# Designing a nanobody against an acidic helix on a GIY-YIG domain

Target, a GIY-YIG domain-containing protein from Planctomycetota: MLQLRDTCVYIVKNNEDIVYIGITEDIDGARKTHVETDQQFTDVVAVTDDLTADQADQICADLMEDYVSSNGGDTPLYNN
Starting binder, a nanobody: EVQLVESGGGLVQAGGSLRLSCVASGIKIRYYRMAWYRQPPGNERDWVATISILVTRYADSVKGRFTVSRDNAKNTLYLQMNSLEPEDTATYYCWDNTDDIWGQGTLVTVSS

Structure prediction before any mutation:
């Protein structure tokens, strides 16, 4: 089985606030999607290099868990 | 293959300071949830500190005295230990929480 490193973990920020946490194979496509769904944001930032999908999932889950624990149990605004 | 190698342990007098290092290979530590644990002689491993992209957390017993940090260019995790007490005597381990990988440990002995 080929294990491609084509997935990164990224965040969407509105100024200093994290408003979305996710993974993507195409950060420019992800940016377009956030624009097309009319979300308010200032930045889309890759927080990792390209990883396997499994690695990206694991890191994304950890990042989400850390966010939730620091923000009163809430996910980021647009992760609903 | 992920490998973690701790160093920097040794004998230090109470009130002293020591910096431990954990050099990682096979992962970029900046992306991963990493932790320090310690095992006092004859006891189980106790959590000391955790660092991730968003958070840094400390056990109450070390809060204010220990600082976890990392140097992403050197792929190295650090534990700065200040105001050391004899109760800090332990083998210190770094842990890659995401992959569940442990280092071999480095011994810290604090004399009174």
């Amino acid at each position: 089985m080929l294990q491609l490193r084509d997935t990164c973990v990224y965040i969407v920020k509105n100024n200093e606030d994290i408003v979305y946490i996710g993974i993507t194979e195409d950060i420019d496509g992800a940016r377009k999607t956030h624009v097309e769904t009319d979300q308010q944001f200032t930045d889309v930032v890759a927080v990792t290099d390209d990883l396997t999908a499994d690695q990206a999932d694991q890191i994304c889950a950890d990042l989400m868990e850390d966010y939730v624990s620091s923000n009163g149990g809430d996910t980021p605004l647009y992760n609903n | 293959e992920v490998q973690l190698v701790e160093s920097g342990g040794g004998l230090v007098q109470a009130g002293g300071s020591l910096r431990l290092s954990c050099v990682a290979s096979g992962i970029k530590i900046r992306y991963y949830r990493m932790a320090w644990y310690r095992q006092p002689p004859g006891n189980e491993r106790d959590w000391v500190a955790t660092i991730s992209i968003l958070v840094t957390r400390y056990a109450d017993s070390v809060k204010g005295r220990f600082t976890v940090s990392r140097d992403n260019a050197k792929n190295t995790l650090y534990l700065q230990m200040n105001s050391l007490e004899p109760e800090d005597t332990a083998t210190y381990y770094c842990w890659d929480n995401t992959d569940d990988i442990w280092g071999q440990g480095t011994l810290v002995t604090v004399s009174s």

Residues are numbered sequentially along each chain, not by an antibody scheme. The site centers on target helix residues Q55, Q58, I59, D62, L63, E65, D66 and Y67, with S69 and S70 nearby. Strand residues I11, I18 and I21 and loop residues V47 and L51 add greasy surface. The site is therefore both acidic and apolar. In the starting model, binder R33 (CDR1) forms salt bridges with D62, E65 and D66, while binder L54 (CDR2) lies against I18, L63, D66 and Y67.

Structures and rankings alike are computed, not measured: each candidate is judged on its predicted complex and how convincing that interface looks. Whether any of them binds is unknown.

1. Problem: What happens if Y31M in CDR1 is combined with L54Q/R57L in CDR2? Solution: The candidate ranks far lower, so the parent sequence stays. Y31 had touched V47, T48 and D49 and hydrogen-bonded to D49; L54 sat in an apolar patch; R57 paired with D66 and S69. The new model has no reliable placement to compare. Losing the positive charge of R57 near D66 may contribute, but the three mutations cannot be separated.

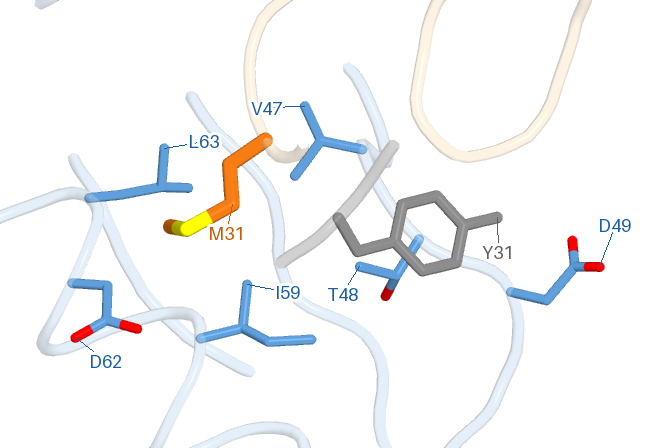
Y31M in close-up, with the old side chain gray, the new one orange and target residues V47, T48, D49, I59, D62 and L63 blue. Here and below, any dashes link polar atoms that lie close in one sampled model; some don't hold up in repeat predictions, and the text doesn't count them.

2. Problem: Can K28N (CDR1), I53W (CDR2) and T98V (CDR3) work together? Solution: Yes, this candidate ranks higher and becomes the parent sequence. K28 gives up its salt bridge with D49, and R57 loses its own with D66. In return, W53 touches V47 as well as L63, and its backbone hydrogen-bonds to D66. V98 trades a hydrogen bond to D62 for contact with Q55, Q58 and I59. Larger apolar surface at 53 and 98 probably helps, though the trio is untested apart.

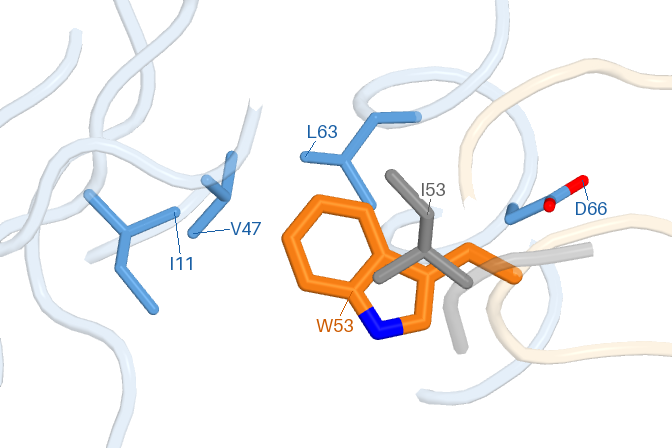
I53W beside target residues V47, L63, D66 and I11.

3. Problem: How does the new parent sequence respond to R30S (CDR1), V55I (CDR2) and N97S (CDR3)? Solution: It comes out ahead again, and all three mutations are kept. On paper this looks like a loss: R30 had hydrogen-bonded to the backbone of V47 and N97 to D62, and neither serine holds a steady contact. I55 still rests against D66, as V55 did. The contacts do not explain the gain.

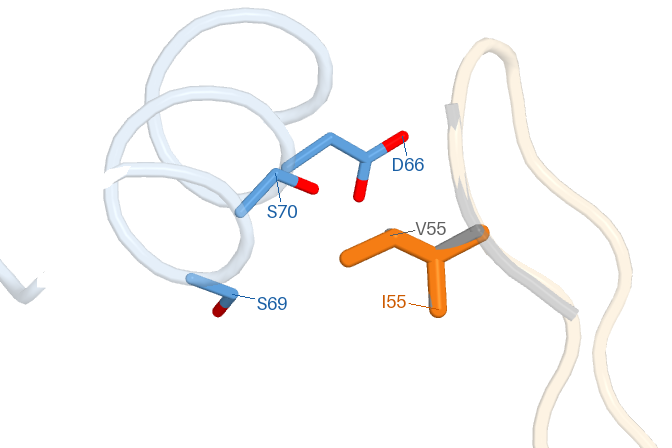
V55I beside target residues D66, S69 and S70.

4. Problem: Do R33K (CDR1), R57D (CDR2) and D99E (CDR3) preserve the interface? Solution: The candidate scores far below the parent sequence, which is retained. K33 still touches D62 and pairs with E65, but loses R33's salt bridges with D62 and D66 and its hydrogen bond to the D62 backbone. E99 keeps D99's hydrogen bond to Q55. Position 57 has no steady contact either way, yet an added negative charge is a plausible liability beside so many target acids.

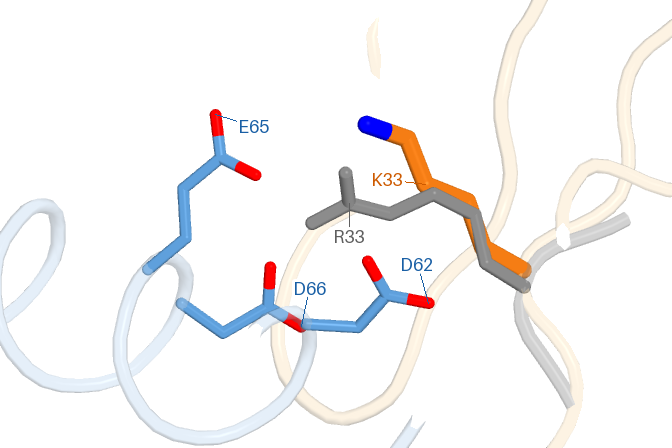
R33K beside target residues D62, E65 and D66.

5. Problem: What do Y32K in CDR1 and S52N/L54I in CDR2 do? Solution: They drop the candidate far behind in the prediction, and none is carried forward. Y32 had touched I59 and hydrogen-bonded to Q55, S52 had hydrogen-bonded to D66, and L54 had covered L63, D66 and Y67. No trustworthy new pose emerges, so the contacts cannot say which change matters. Replacing an aromatic ring with lysine beside apolar I59 is one possible cause.

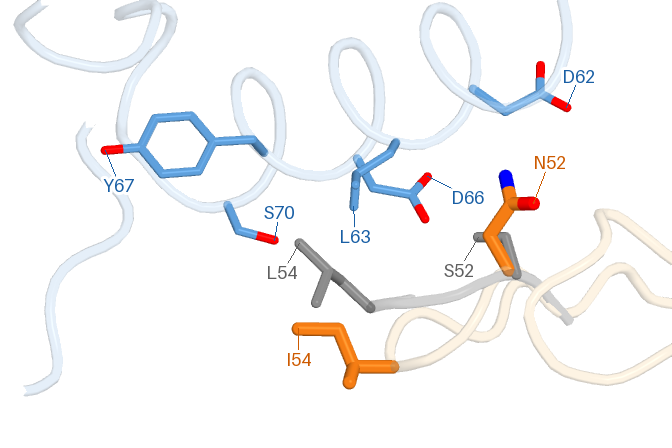
L54I and S52N, laid onto the earlier design's pose, beside target residues D62, L63, D66, Y67 and S70.

6. Problem: Is there a cost to R33K (CDR1) with S52G/W53I (CDR2)? Solution: Almost none is predicted: the candidate ranks level with the parent sequence, which stays in place. K33 again keeps D62 and E65 but loses the pairing with D66. G52 has only a faint contact with D66, and I53 gives up V47 while keeping L63 and the backbone hydrogen bond to D66. I55 gains a backbone hydrogen bond to D66 and contact with S69, which may offset the losses.

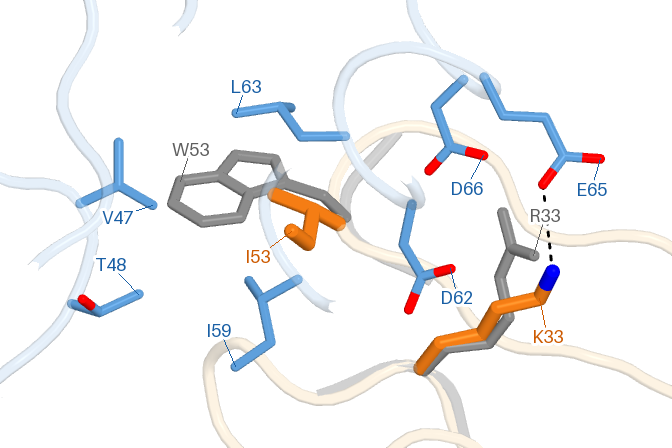
W53I and R33K beside target residues V47, T48, I59, D62, L63, E65 and D66.

7. Problem: Can Y31K (CDR1) and L54F/I55H (CDR2) find new partners? Solution: They do, yet the candidate ranks far lower and the parent sequence stands. K31 forms a salt bridge with D49 but loses Y31's contacts with L51 and I59. F54 adds I18 and S70, and H55 hydrogen-bonds to D66. Meanwhile, R33 loses its salt bridge with D66. Lysine's lack of an aromatic ring may matter at 31, but new contacts clearly do not guarantee a better ranking.

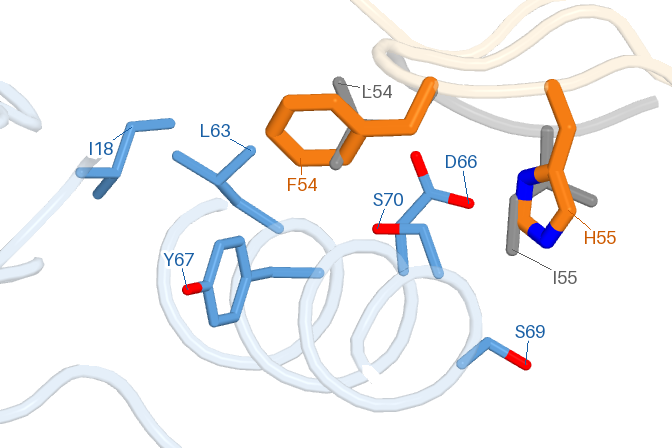
L54F and I55H beside target residues I18, L63, D66, Y67, S69 and S70.

8. Problem: What follows from S30E (CDR1), W53I (CDR2) and V98T (CDR3)? Solution: The modelled interaction gets much weaker, and the parent sequence is unchanged. E30 makes no steady contact. I53 keeps V47 and L63 but loses the backbone hydrogen bond to D66. T98 gains a hydrogen bond to D62 while losing contact with Q55 and I59. Trading apolar surface for a polar group at 98 may be a poor exchange here, though the added acid at 30 is also a suspect.

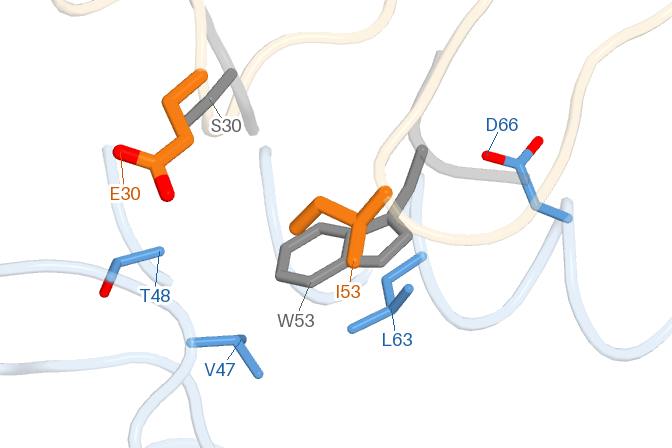
W53I and S30E beside target residues V47, T48, L63 and D66.

9. Problem: Where does Y32R (CDR1) with S52G (CDR2) leave the design? Solution: Ahead: it scores above the parent sequence and replaces it. R32 still lies against I59 but gives up Y32's hydrogen bond to Q55, and G52 barely reaches D66. Elsewhere, Y31 moves from T48 toward V47 and L63, and W53 gains I18. That extra apolar contact may help, but the direct contacts of the two mutations do not account for the gain.

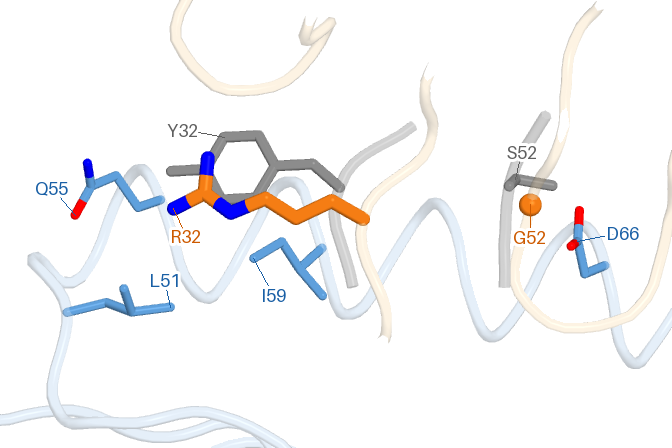
Y32R and S52G beside target residues L51, Q55, I59 and D66.

10. Problem: How do R32E in CDR1 and W53Y/I55K in CDR2 fare? Solution: Very poorly in the prediction; the candidate ranks far lower and is set aside. In the parent sequence, W53 covers I18, I21, L63 and Y67, while I55 touches D66, S69 and S70. The new model gives no dependable pose. Swapping a positive for a negative charge at 32, near an acidic surface, is a likely handicap, but the other two changes may share the blame.

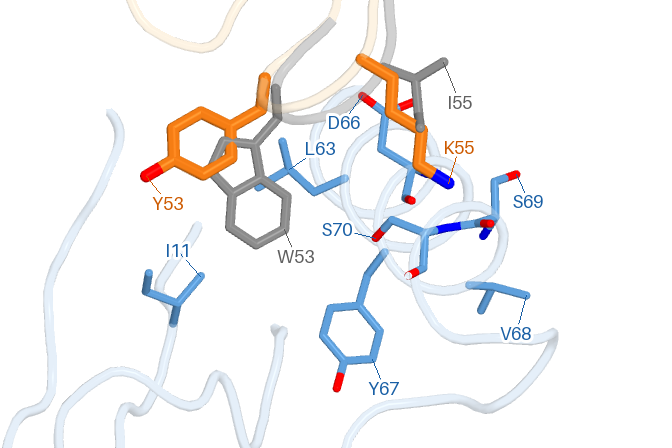
W53Y and I55K, laid onto the earlier design's pose, beside target residues I11, L63, D66, Y67, V68, S69 and S70.

11. Problem: Can R33Y (CDR1), L54I (CDR2) and V98A (CDR3) replace the parent side chains? Solution: Not according to the model, which places the candidate far behind; the parent sequence continues. R33 had bridged D62, E65 and D66, L54 had touched D66 and Y67, and V98 had covered Q55 and I59. No reliable pose shows what replaces them. Tyrosine's lack of positive charge opposite three acids offers a reasonable, unisolated explanation.

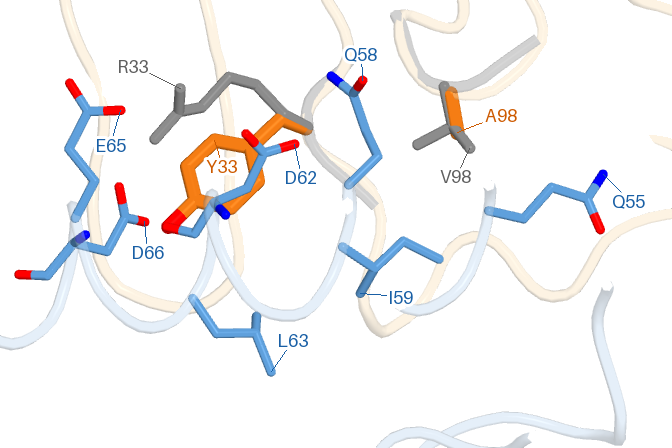
R33Y and V98A, laid onto the earlier design's pose, beside target residues Q55, Q58, I59, D62, L63, E65 and D66.

12. Problem: Do the larger rings of R32W (CDR1) and L54Y (CDR2), alongside I55V (CDR2), improve the fit? Solution: No, the candidate ranks lower, though not by the widest margin, and the parent sequence holds. W32 adds L51 and Q55 to its I59 contact, and Y54 adds L63. However, V55 loses S69, S70 and its backbone hydrogen bond to D66, while W53 loses I18. Valine's smaller side chain may provide too little cover, despite the gains nearby.

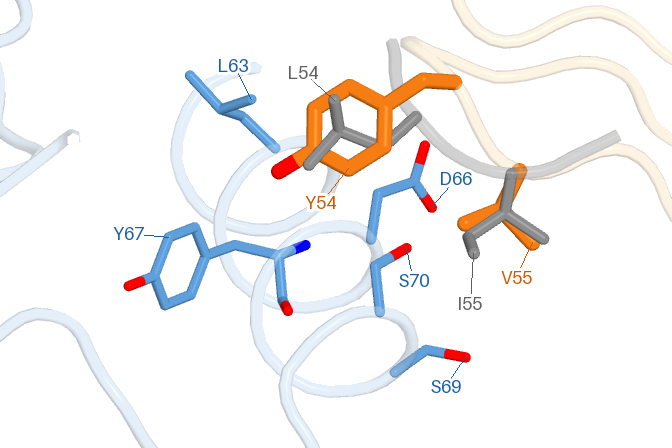
L54Y and I55V beside target residues L63, D66, Y67, S69 and S70.

13. Problem: What becomes of the interface with Y31F/R32L in CDR1 and L54G in CDR2? Solution: The candidate falls far below the parent sequence, which remains the base. Y31 had rested against V47 and L63, R32 against I59, and L54 against D66 and Y67. The model offers no confident replacement arrangement. Glycine removes the whole apolar side chain at 54, a plausible weakness, but the result cannot be assigned to one mutation.

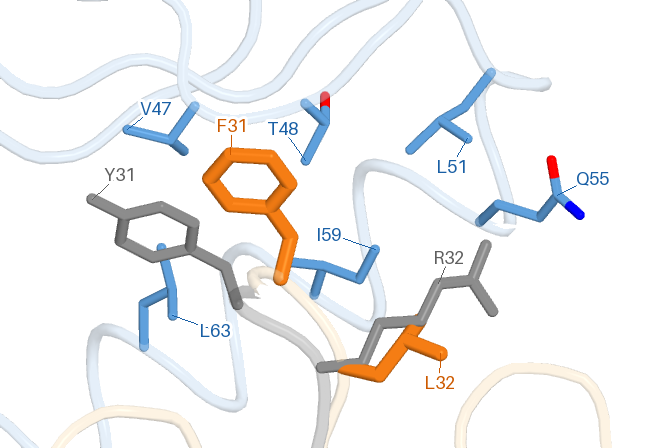
Y31F and R32L, laid onto the earlier design's pose, beside target residues V47, T48, L51, Q55, I59 and L63.

14. Problem: Does the parent sequence tolerate R33K (CDR1), W53I (CDR2) and V98T (CDR3)? Solution: The prediction says no, by a large margin, and nothing carries over. K33 loses its pairing with D66, I53 loses I18, I21 and Y67, and T98 loses Q55. Trial 6 is a useful comparison: R33K and W53I ranked level there, with V98 intact and Y32 in place of R32. That makes the more polar T98 a suspect, not a proven cause.

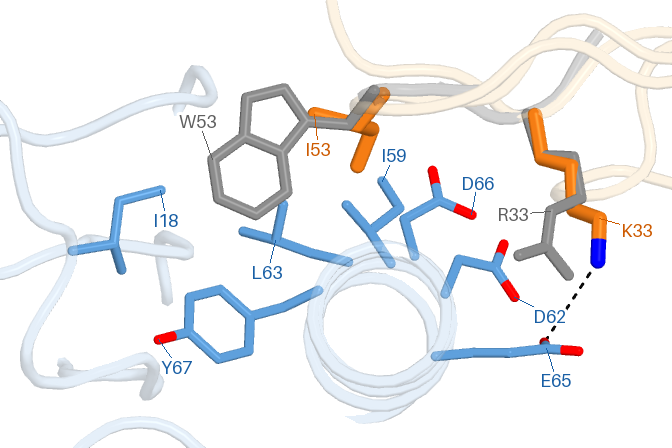
W53I and R33K beside target residues I18, I59, D62, L63, E65, D66 and Y67.

15. Problem: What if R33K (CDR1) is joined by L54R/R57M (CDR2)? Solution: The modelled interaction becomes far weaker, and the parent sequence is kept. K33 pairs with D62 but no longer with E65 or D66. R54 retains the backbone hydrogen bond to D66, but its side chain loses D66 and Y67. M57 drops a faint contact with S69. Replacing apolar leucine with a charged side chain beside Y67 may hurt, although all three changes remain entangled.

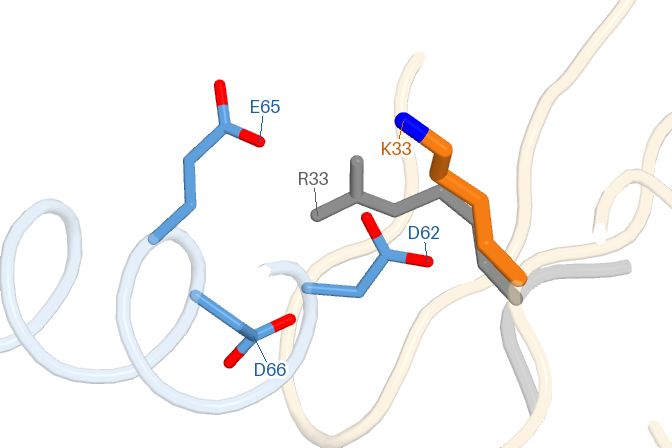
R33K beside target residues D62, E65 and D66.

16. Problem: Could R33L (CDR1), R57Y (CDR2) and D99L (CDR3) build a greasier interface? Solution: They build a different one, which ranks far lower, so the parent sequence survives. The binder adopts another pose: L33 meets L63, Y57 reaches I59, D62 and L63 and hydrogen-bonds to the D62 backbone, and L99 touches E16. R33's salt bridges disappear. Leucine cannot answer the acids' charge, which probably counts against it.

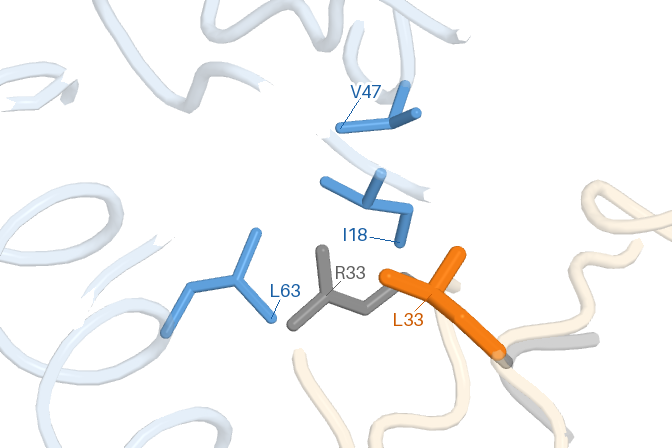
R33L, with the old binder laid onto the new pose, beside target residues I18, V47 and L63.

17. Problem: What does the CDR2 pair L54F/I55V do by itself? Solution: It sends the candidate far down the ranking, and the parent sequence stays. F54 gains I18 and L63 but loses the backbone hydrogen bond to D66. V55 has no steady contact, the pose shifts, and R33 loses its salt bridge with D66. The bulkier phenylalanine may disturb the fit, but the smaller valine could be equally responsible.

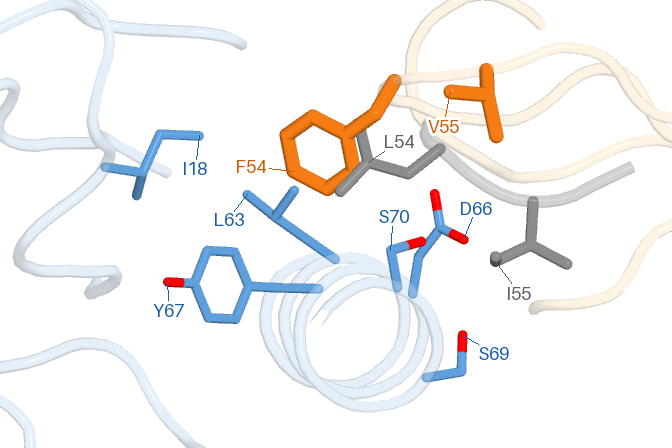
L54F and I55V beside target residues I18, L63, D66, Y67, S69 and S70.

18. Problem: How does the design respond to R33E (CDR1) with V98I/D99K (CDR3)? Solution: It comes out far behind, leaving the parent sequence as it was. R33 had bridged D62, E65 and D66, V98 had touched Q55 and I59, and D99 had hydrogen-bonded to Q55. The new model settles on no credible pose. Glutamate at 33 puts negative charge opposite acids, so repulsion is a likely factor, though not an isolated one.

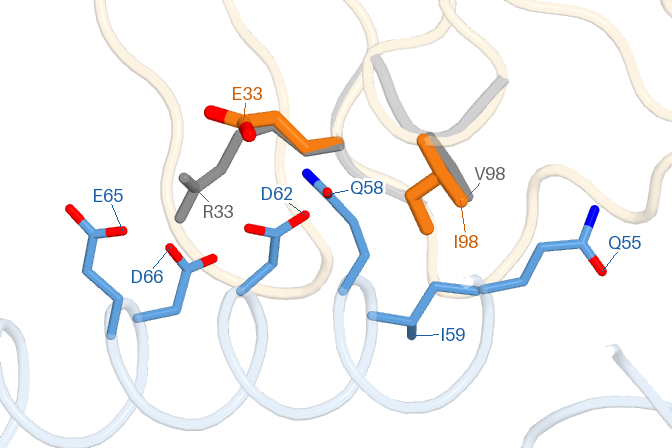
V98I and R33E, laid onto the earlier design's pose, beside target residues Q55, Q58, I59, D62, E65 and D66.

The best design is therefore the candidate from trial 9, which carries K28N/R30S/Y32R/S52G/I53W/V55I/N97S/T98V relative to the start. It ranks far higher than the starting binder, with a confidently predicted interface.

Final binder: EVQLVESGGGLVQAGGSLRLSCVASGINISYRRMAWYRQPPGNERDWVATIGWLITRYADSVKGRFTVSRDNAKNTLYLQMNSLEPEDTATYYCWDSVDDIWGQGTLVTVSS

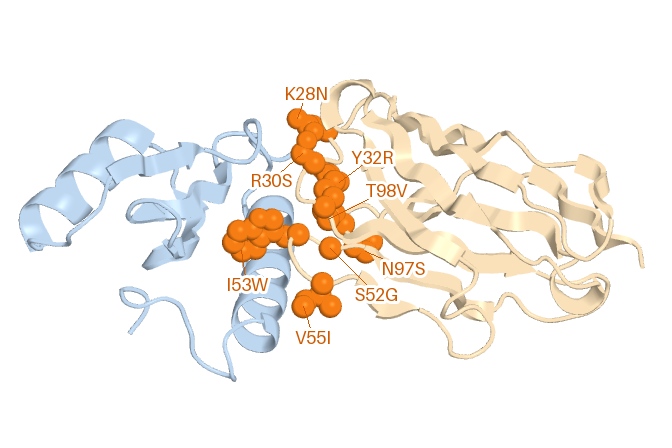
The whole final complex, with the target pale blue, the binder pale orange and the side chains that differ from the start shown as orange spheres.

What does this target want from a binder? The predictions favor a positive center with apolar surface around it. At 33, arginine looks best suited to D62, E65 and D66. Lysine ranked level once but fell far behind in three other combinations, and tyrosine, leucine and glutamate also appeared only in candidates that ranked far lower.

In CDR2, the favored trio is W53, L54 and I55, covering I18, I21, L63 and Y67 and reaching D66 through backbone hydrogen bonds. Isoleucine at 53 can rank level, so tryptophan is a preference rather than a proven requirement. No replacement tried for L54 came out ahead, whether polar, charged, aromatic, branched or absent. I55 is best left apolar and no smaller.

Around that core, Y31 and V98 supply contact with V47, L63, Q55 and I59, and every candidate that changed them from the later parent sequences ranked lower. R32 suits the final context, while D99 keeps a hydrogen bond to Q55. R57 deserves caution: its final contact is faint, yet every candidate altering it ranked far lower, always alongside other mutations.

The main things to avoid are negative charge facing the acidic helix and trading apolar cover for isolated polar contacts. The polar contacts lost at 28, 30, 52 and 97 all disappeared or faded in candidates that ranked higher, so a hydrogen bond is not valuable merely because it exists. Most mutations were tested in groups, so these are leads for single-mutation tests, not settled rules.